The target was the dihydrolipoyllysine-residue acetyltransferase component of the acetoin cleaving system, or possibly one domain of it: MQSFDSDGVRIAYIDVAPQGGSGDPILLIHGFASNHAVNWVNTLWVRTLAQAGYRVIALDNRGHGESEKLYDPALYSSEAMAGDAVRLLDHLGIARADVMGYSMGGRITAHLALDHRDRLRSALIGGLGMHLVEGRGLPAGIAEALEAPAGTPAPNPTAAAFRTFAEQTRSDLRALAACMRGSRQTLSRGEIAQIELPVLVTVGTLDTVAGSGPQLAALMPNARALEIPGRDHSTAVGAREHREGVLAFLAARP

The starting binder was a nanobody, numbered here sequentially like the target: QVQLVESGGGLVQPGGSLRLSCAASGFTLSDYAMGWFRQDPGKEREFVAALWGKGGGTAYADSVKGRFTISRDNAKNTLYLQMNNPKPEDTAVYYCARLLFVNWKNAGKDADYWGQGTQVTVSS

A model of the two together, with the target as the first chain:
């Protein structure tokens, strides 16, 4: 596990060599309350992509995993977190990479594709569809549930599940609460339409959090959607059909 | 193993109707984007209609909008194309396809499995 200074914030990452092939770099950005290991290593993404010949880079977002913990919500804008990714590419000497994010990481990826297009070869937006525009999908109370003392009843089942997940990942609950409060940025339809690089949107067919993947893809001139069969928001990330579809997309990109 | 078998083609008069069926096996049809395509001899295969996933969205080629309807029967694992008011230019071999991606700009490029086709002839 390596780290670098991202404009005063220490960001941890892995950099995994390809098993043959061109070594084209792909950067993986995990979702809320997760980390690079839970989202990308334990789900076989890193192994699958490295075996397919990609150089695989995965960071722990600020406030998560082995990266620095911050407690001011203003430090967790999607733009600030996208900046960490750009500075990681700078640190590694990578001019352009494919970038894939899941859930919160998908939102960060969309902001990268809009604001830092010259650094992306393609964008893969997972576990996030039309709610990127509409701002729906997660109920209120998640930050409050993370801040609450252990044993406090959560205000809804989704908040309870995120509290349990955050504990299972051994996360700093106060840092995650700040992240949940600060990382709320949506993109307008007009902003989404400006994303002209190749995009794949991936959403499980049973996912009630993401909103429609196909509808989000329809807003962009060079985008496709992958519907992941029989998977909800939590189970789609590791689905075999998700990995196979992403590999097919990457192989076909210009 | 994935199979798609089209049926229901034949001769139809202009202004009539015809329903094509595509029986799917080896996968749950409602979990995937599906499409109908058609091809005249010596020409490229062209998009007709698509239906995606559990969300149930549809798209149609401009040439068939308002006349053709794509649908599915999940209990029978079967995709349909209802062809109302067909025209002589609708004469083609019609193919059912499973789509790896939903792609409004070039849906046929993203098909991973194809049926063998069924002929539709609209009398002139």
């Amino acid at each position: 596990m390596q780290s670098f200074d991202s404009d005063g914030v220490r960001i941890a990452y892995i950099d995994v060599a390809p098993q043959g092939g061109s070594g084209d770099p792909i950067l993986l950005i995990h979702g809320f309350a997760s980390n690079h290991a839970v989202n990308w290593v334990n789900t076989l993404w890193v192994r699958t992509l490295a075996q397919a010949g990609y150089r695989v880079i995965a960071l722990d977002n600020r406030g998560h995993g082995e990266s620095e913990k911050l407690y001011d919500p203003a430090l967790y804008s999607s733009e600030a977190m996208a900046g960490d990714a750009v500075r990681l590419l700078d640190h590694l000497g990578i001019a352009r990479a494919d970038v894939m994010g899941y859930s919160m990481g998908g939102r960060i990826t969309a902001h990268l594709a809009l604001d830092h297009r010259d650094r992306l070869r393609s964008a893969l937006i997972g576990g996030l569809g039309m709610h990127l525009v509409e701002g729906r999908g997660l109920p209120a109370g998640i930050a409050e549930a993370l801040e609450a003392p252990a044993g406090t009843p959560a205000p809804n089942p989704t908040a309870a599940a995120f509290r349990t997940f955050a504990e299972q990942t051994r996360s700093d609950l106060r840092a995650l609460a700040a992240c949940m409060r600060g990382s709320r940025q949506t993109l307008s339809r007009g902003e989404i339409a400006q994303i002209e690089l190749p995009v794949l949107v991936t959403v499980g067919t049973l996912d009630t959090v993401a909103g429609s993947g196909p509808q989000l893809a329809a807003l962009m001139p060079n985008a496709r959607a992958l519907e992941i069969p029989g998977r909800d928001h939590s189970t789609a990330v590791g689905a075999r059909e998700h990995r196979e579809g992403v590999l097919a997309f990457l192989a076909a990109r210009p | 193993q994935v199979q798609l078998v089209e049926s229901g083609g034949g001769l139809v008069q202009p202004g009539g109707s015809l329903r094509l069926s595509c029986a799917a096996s080896g996968f749950t049809l409602s979990d995937y984007a599906m499409g109908w395509f058609r091809q005249d001899p010596g020409k490229e295969r062209e998009f007709v209609a698509a239906l995606w996933g559990k969300g149930g969205g549809t798209a149609y080629a401009d040439s068939v909008k308002g006349r053709f309807t794509i649908s599915r029967d999940n209990a029978k694992n079967t995709l349909y194309l209802q062809m109302n008011n067909p025209k002589p230019e609708d004469t083609a071999v019609y193919y059912c396809a499973r789509l790896l991606f939903v792609n409004w700009k070039n849906a046929g490029k993203d098909a991973d499995y194809w049926g063998q086709g069924t002929q539709v002839t609209v009398s002139s």

The site centered on the target strand running from Arg224 to Glu227. On one side lay a helix bearing Pro214 and Ala218, followed by Pro221. On the other, Leu200 and Leu226 formed a hydrophobic patch with the helical residues Gly245, Ala248 and Phe249. Loops carrying Thr205, Leu206 and Pro229 completed the surface. All structures and outcomes described here were computed, and none came from an assay. Each round was compared with the reference, the best design up to that point.

## Round 1: Positions 102 and 103

Mutating Val102 to Phe and Asn103 to Ile, both in CDR3, was strongly disfavored by the calculation. In the reference, Val102 packed against the target's Pro214 and formed a backbone-to-backbone hydrogen bond with Ala225, while Asn103 rested on Arg224. The variant could not be placed reliably. A bulky ring may have crowded the backbone pairing, though either mutation could have been responsible.

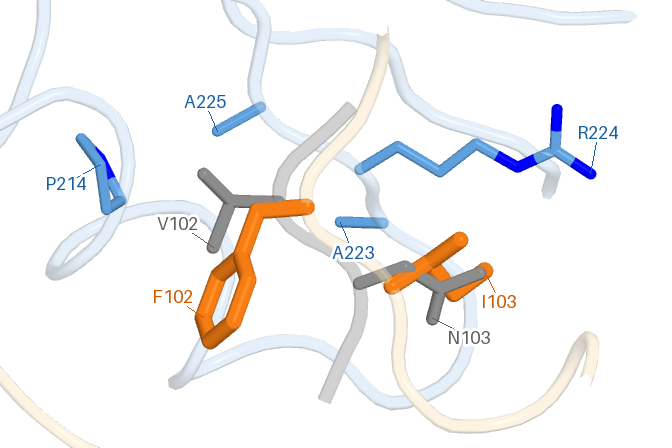
Val102 to Phe and Asn103 to Ile near Pro214, Arg224 and Ala225, with old side chains gray, new ones orange and target residues blue. These views use one predicted model apiece and draw its polar contacts as dashes; the text counts only contacts that most of the models share.

## Round 2: Positions 100, 102 and 110

A CDR3 variant combining Leu100 to Val, Val102 to Ala and Asp110 to Val ranked far lower. Leu100 had only grazed the target, but Val102 had covered Pro214 and Asp110 had formed a salt bridge with Arg224. No dependable binding mode emerged, perhaps because nonpolar surface and a complementary charge were removed together.

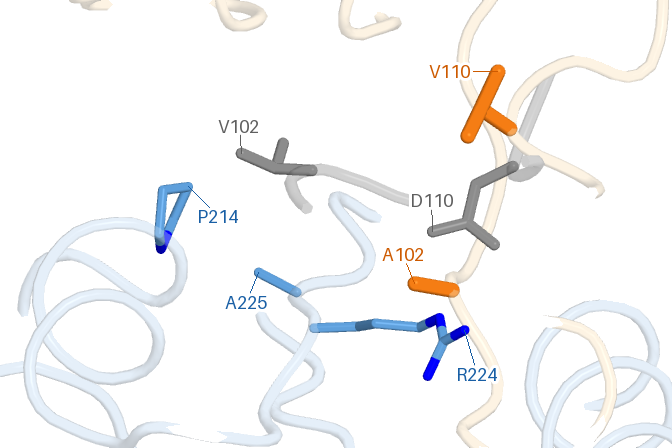
Val102 to Ala and Asp110 to Val, overlaid on the earlier design's pose beside Pro214, Arg224 and Ala225.

## Round 3: Position 107

Ala107 to Pro, in CDR3, was predicted to be beneficial and entered the reference. Neither residue touched the target consistently, and the one new feature, the binder's Lys109 approaching the like-charged Arg224, did not explain the gain. Proline restricts the backbone, so it may have steadied the loop in a suitable shape.

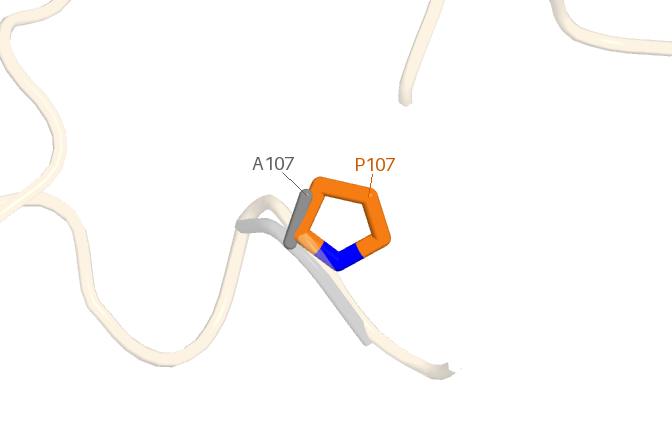
Ala107 to Pro, with no target residue close enough to be drawn.

## Round 4: Positions 32 and 56

Tyr32 to Arg in CDR1, together with Gly56 to Ser in CDR2, outperformed the reference in silico, and both were carried forward. Arg32 gave up the tyrosine's packing on the target's Pro229. Ser56, however, made a hydrogen bond to Glu227 where glycine had made no lasting contact. A small hydroxyl donor suits a carboxylate, making serine the likelier contributor, although it was not tested alone here.

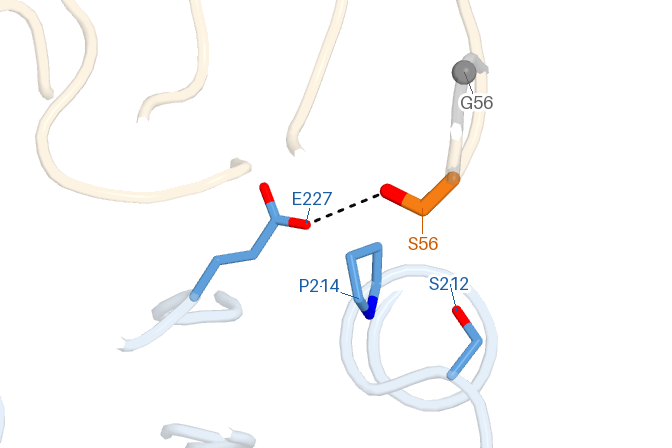
Gly56 to Ser beside the target's Ser212, Pro214 and Glu227.

## Round 5: Position 101

Phe101 to Leu, in CDR3, ranked much worse. The phenyl ring had spanned the target's hydrophobic patch, touching Leu200, Leu226, Gly245 and Phe249 as well as Arg224 and Ala225. With leucine, the complex was no longer predicted with confidence. Hydrophobicity alone was apparently insufficient, and the patch seemed to need the ring's size and flat shape.

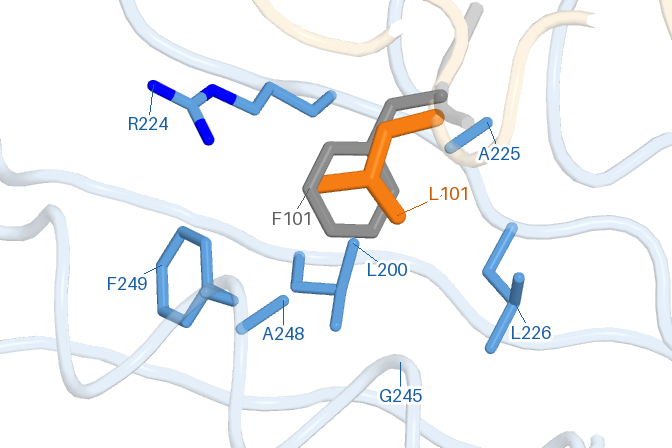
Phe101 to Leu among the target's Leu200, Leu226, Gly245 and Phe249.

## Round 6: Positions 31 and 101

The pairing of Asp31 to Glu in CDR1 with Phe101 to Trp in CDR3 was predicted to be highly deleterious. Asp31 had lain against the target's Pro229 and Phe101 in the hydrophobic patch, but the variant had no reliable pose. The indole may have been too large for the space, though the longer acid could also have contributed.

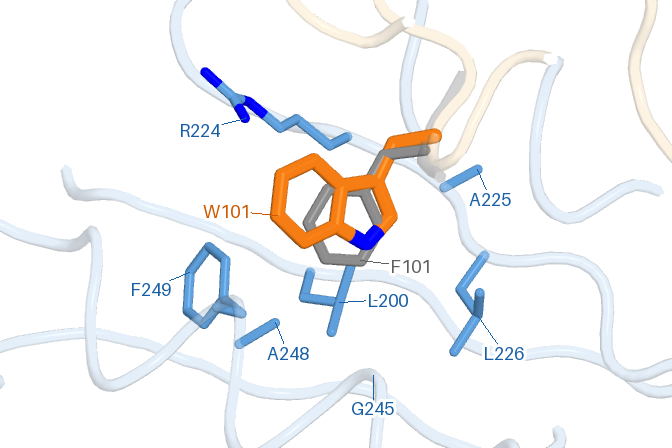
Phe101 to Trp against the target's Leu200, Leu226, Ala248 and Phe249.

## Round 7: Positions 33, 103 and 110

With Ala33 to Ser in CDR1, and Asn103 to Ser and Asp110 to Tyr in CDR3, the design underperformed badly in silico. Ser33 gained a hydrogen bond to the target's Glu227, which alanine had merely brushed. At Arg224, Ser103 kept little of the asparagine's packing, and Tyr110 replaced the salt bridge with a hydrogen bond. The new bonds may have been poor compensation for the lost charge pairing.

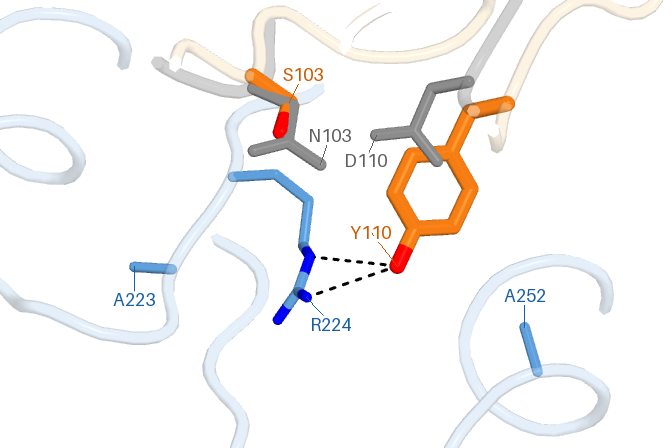
Asp110 to Tyr and Asn103 to Ser around the target's Arg224.

## Round 8: Position 109

The calculation disfavored Lys109 to Thr, in CDR3. Both side chains made only marginal contact with the target's Arg224. Removing a positive charge near an arginine might have been expected to help, and the contacts did not explain why it failed to.

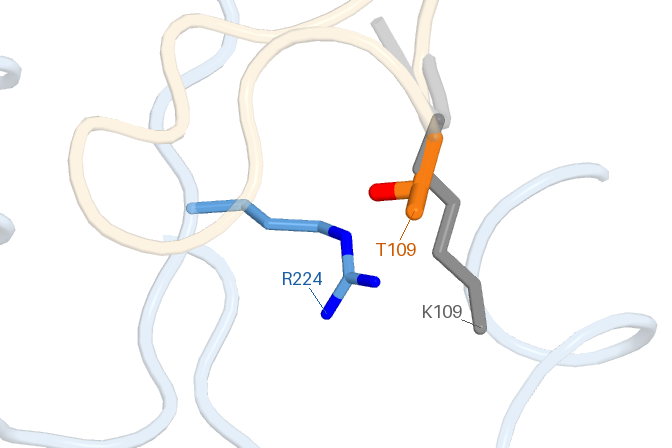
Lys109 to Thr near the target's Arg224.

## Round 9: Positions 30, 32 and 54

Ser30 to Asp and Arg32 to Tyr in CDR1, with Lys54 to Arg in CDR2, ranked higher and gave the next reference. The restored Tyr32 again packed on the target's Pro229, a natural partner for an aromatic ring. Arg54 touched both Thr205 and Leu206, where lysine had reached only Thr205, and position 30 stayed clear of the target. Elsewhere, the binder's Asp31 gained a hydrogen bond to Thr205 and Asp110 lost its packing on Arg224. A closer fit to the target's loops plausibly helped, but no single mutation could be credited.

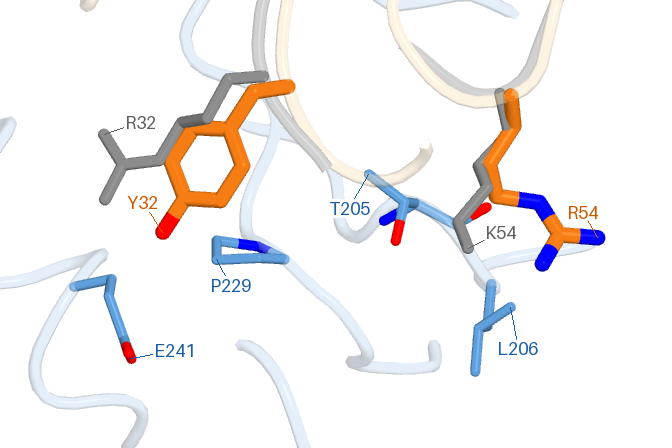
Lys54 to Arg and Arg32 to Tyr near the target's Thr205, Leu206 and Pro229.

## Round 10: Position 33

Ala33 to Lys, in CDR1, ranked far below the reference. Alanine had sat at the edge of contact with the target's Glu227, so a salt bridge was conceivable, yet no credible complex was obtained. The position probably lacked room for a long side chain, whatever its charge.

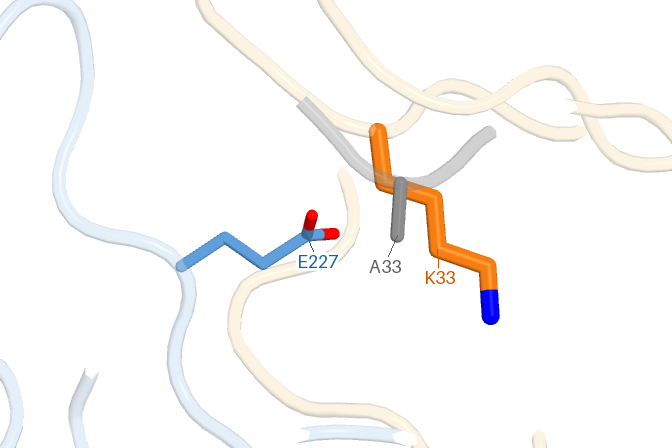
Ala33 to Lys beside the target's Glu227.

## Round 11: Positions 53 and 101

Gly53 to Met in CDR2 and Phe101 to Tyr in CDR3 were together heavily disfavored. Met53 kept the glycine's backbone hydrogen bond to the target's Glu227 and added packing on Thr205, Glu227 and Pro229. Tyr101 occupied the same patch as phenylalanine and hydrogen-bonded to the backbone of Gly245 and Phe249.

Although Asp110 regained its packing on Arg224, Lys109 drew near that like charge. Asp31 also lost its bond to Thr205, Tyr32 its packing on Pro229, and Val102 its packing on Ala225. The added bulk at one or both positions may have displaced the neighboring residues.

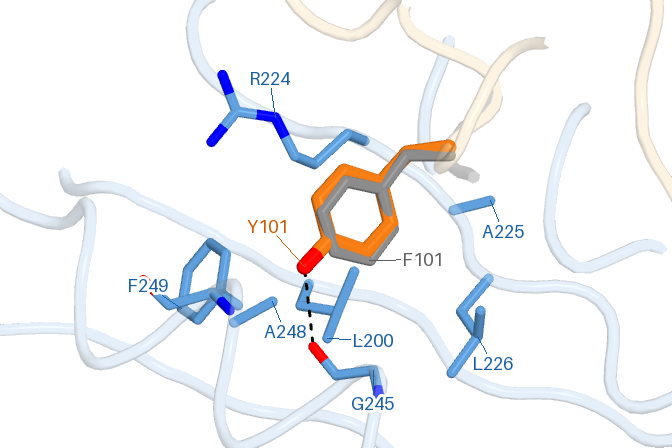
Phe101 to Tyr among the target's Leu200, Leu226, Gly245 and Phe249.

## Round 12: Position 52

Trp52 to Arg, in CDR2, caused a steep fall in rank. The tryptophan only lightly touched the target's Pro214 and Glu227 in this reference, yet the arginine variant could not be docked with confidence. Such faint contacts hardly accounted for the loss, and the ring may instead have supported the binder's own loops.

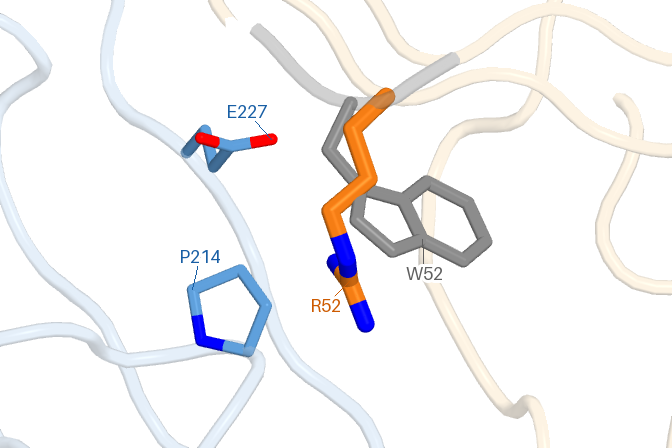
Trp52 to Arg near the target's Pro214 and Glu227.

## Round 13: Positions 103 and 105

Asn103 to Asp with Lys105 to Tyr, both in CDR3, was favored by the calculation and became the reference. Asp103 packed on the target's Arg224 as asparagine had, now with a complementary charge, though without a salt bridge. Tyr105 retained the lysine's contact with Pro221 and added a hydrogen bond to the backbone of Ala218.

Elsewhere, the binder's Ser56 gained packing on Pro214 and a backbone hydrogen bond to Gln215, while Phe101 exchanged contact with Ala225 for Ala248. Both mutations made the loop less positive near Arg224, which may have helped, but their effects were not separated.

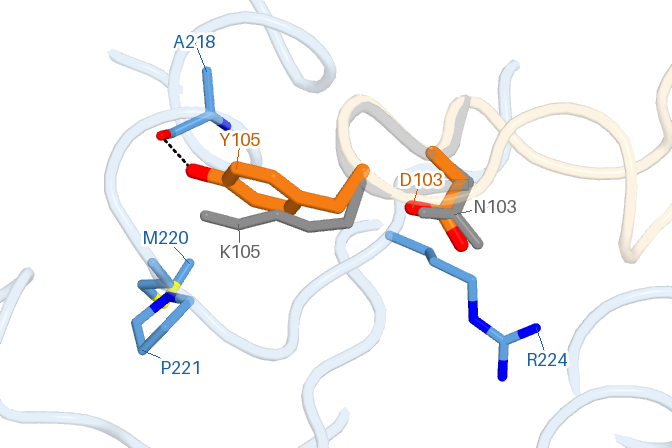
Lys105 to Tyr and Asn103 to Asp beside the target's Ala218, Pro221 and Arg224.

## Round 14: Positions 54 and 104

Arg54 to Lys in CDR2, combined with Trp104 to Leu in CDR3, underperformed by a wide margin in silico. Lys54 kept contact with the target's Thr205 and also reached Leu206. Trp104 had packed on Pro214 and Ala218 and hydrogen-bonded to the Pro214 backbone, whereas leucine retained only Ala218. The binder's Asp31 also lost its packing on Thr205 and its bond to the Gly230 backbone, and Ser56 lost its packing on Pro214. These changes pointed toward the tryptophan without isolating it.

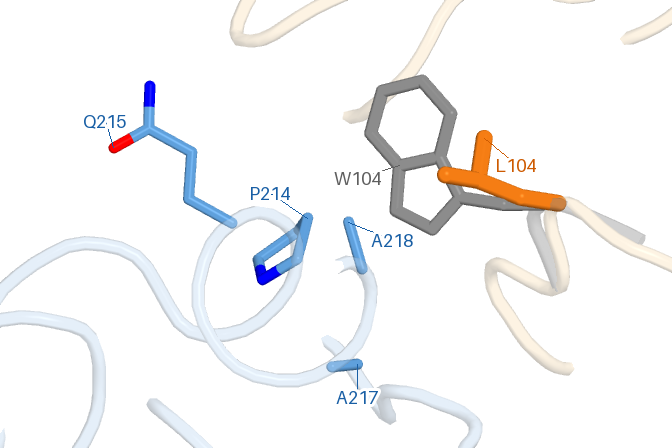
Trp104 to Leu against the target's Pro214, Gln215, Ala217 and Ala218.

## Round 15: Positions 100 and 104

Two CDR3 mutations, Leu100 to Arg and Trp104 to Phe, were predicted to be severely deleterious. Arg100 packed on the target's Ala248, which leucine had only skimmed. Phe104 preserved packing on Pro214 and Ala218 but could not donate the hydrogen bond. Asp31 and Ser56 lost the same contacts as in the previous round. This shared pattern suggested that the indole NH helped position the binder, although both replacements came with a second mutation.

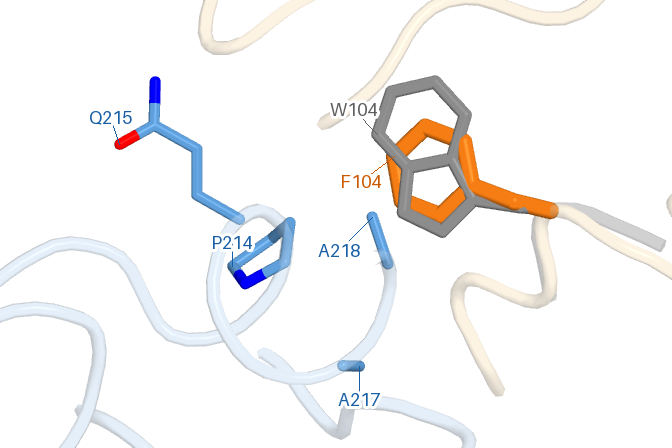
Trp104 to Phe against the target's Pro214, Gln215, Ala217 and Ala218.

## Round 16: Position 56

Ser56 to Val, in CDR2, ranked lower. Valine still packed on the target's Pro214, but the hydrogen bond to Glu227 and the backbone bond to Gln215 both disappeared. Consistent with the earlier change from glycine, the position appeared to reward hydrogen bonding over nonpolar bulk.

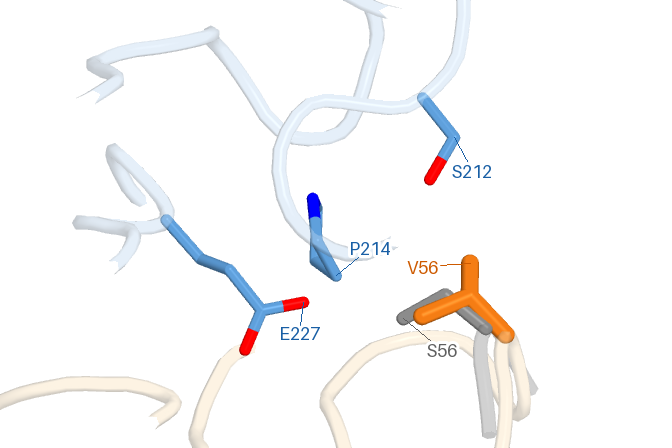
Ser56 to Val beside the target's Ser212, Pro214 and Glu227.

## Round 17: Positions 54, 100 and 103

Arg54 to Ser in CDR2, with Leu100 to Val and Asp103 to Glu in CDR3, ranked far worse. In the reference, Arg54 lay on the target's Thr205, Asp103 on Arg224, and Leu100 at the rim of the hydrophobic patch. The variant's placement was too uncertain to interpret, leaving the cause unresolved.

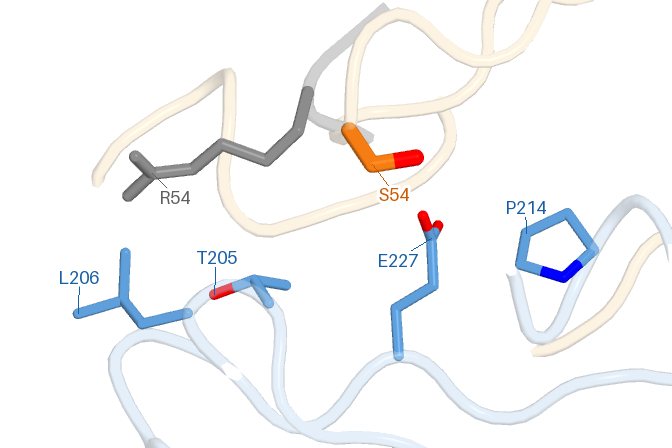
Arg54 to Ser, overlaid on the earlier design's pose near Thr205, Leu206, Pro214 and Glu227.

## The final design and the target's preferences

The best design, from round 13, ranked far better than the start and had a confidently predicted interface: QVQLVESGGGLVQPGGSLRLSCAASGFTLDDYAMGWFRQDPGKEREFVAALWGRGSGTAYADSVKGRFTISRDNAKNTLYLQMNNPKPEDTAVYYCARLLFVDWYNPGKDADYWGQGTQVTVSS

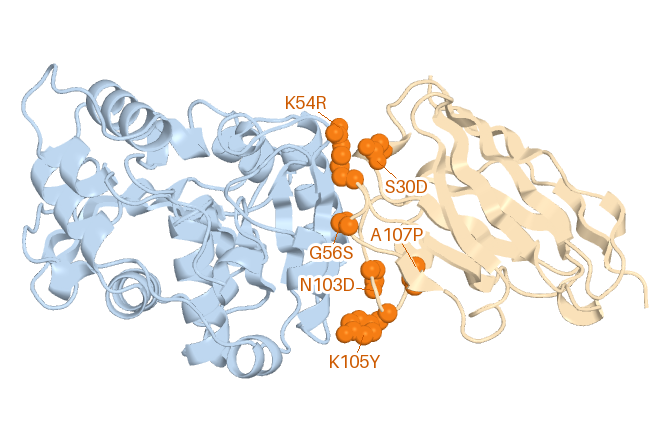
The final complex, with the target pale blue, the binder pale orange and side chains that differ from the start shown as orange spheres.

It carried Ser30 to Asp, Lys54 to Arg, Gly56 to Ser, Asn103 to Asp, Lys105 to Tyr and Ala107 to Pro.

The predictions favored a CDR3 with Phe101 in the target's hydrophobic patch, Val102 paired through its backbone with Ala225, and Trp104 both packing on and hydrogen-bonding to Pro214. Acidic residues at binder positions 103 and 110 faced Arg224, Tyr105 met Ala218 and Pro221, and Pro107 helped without direct contact. In CDR2, the preferred arrangement placed the Gly53 backbone and the small polar Ser56 against Glu227, with Arg54 on Thr205. In CDR1, Asp31 and Tyr32 engaged the loops around Thr205 and Pro229.

The calculation disfavored Leu at binder position 101, Lys at 33, Arg at 52, Val at 56 and Thr at 109, each tested alone. Evidence from combined mutations also argued against enlarging Phe101, replacing Val102 or Trp104, or removing the charge of Asp110. New contacts did not raise a design's predicted standing when established ones were lost with them.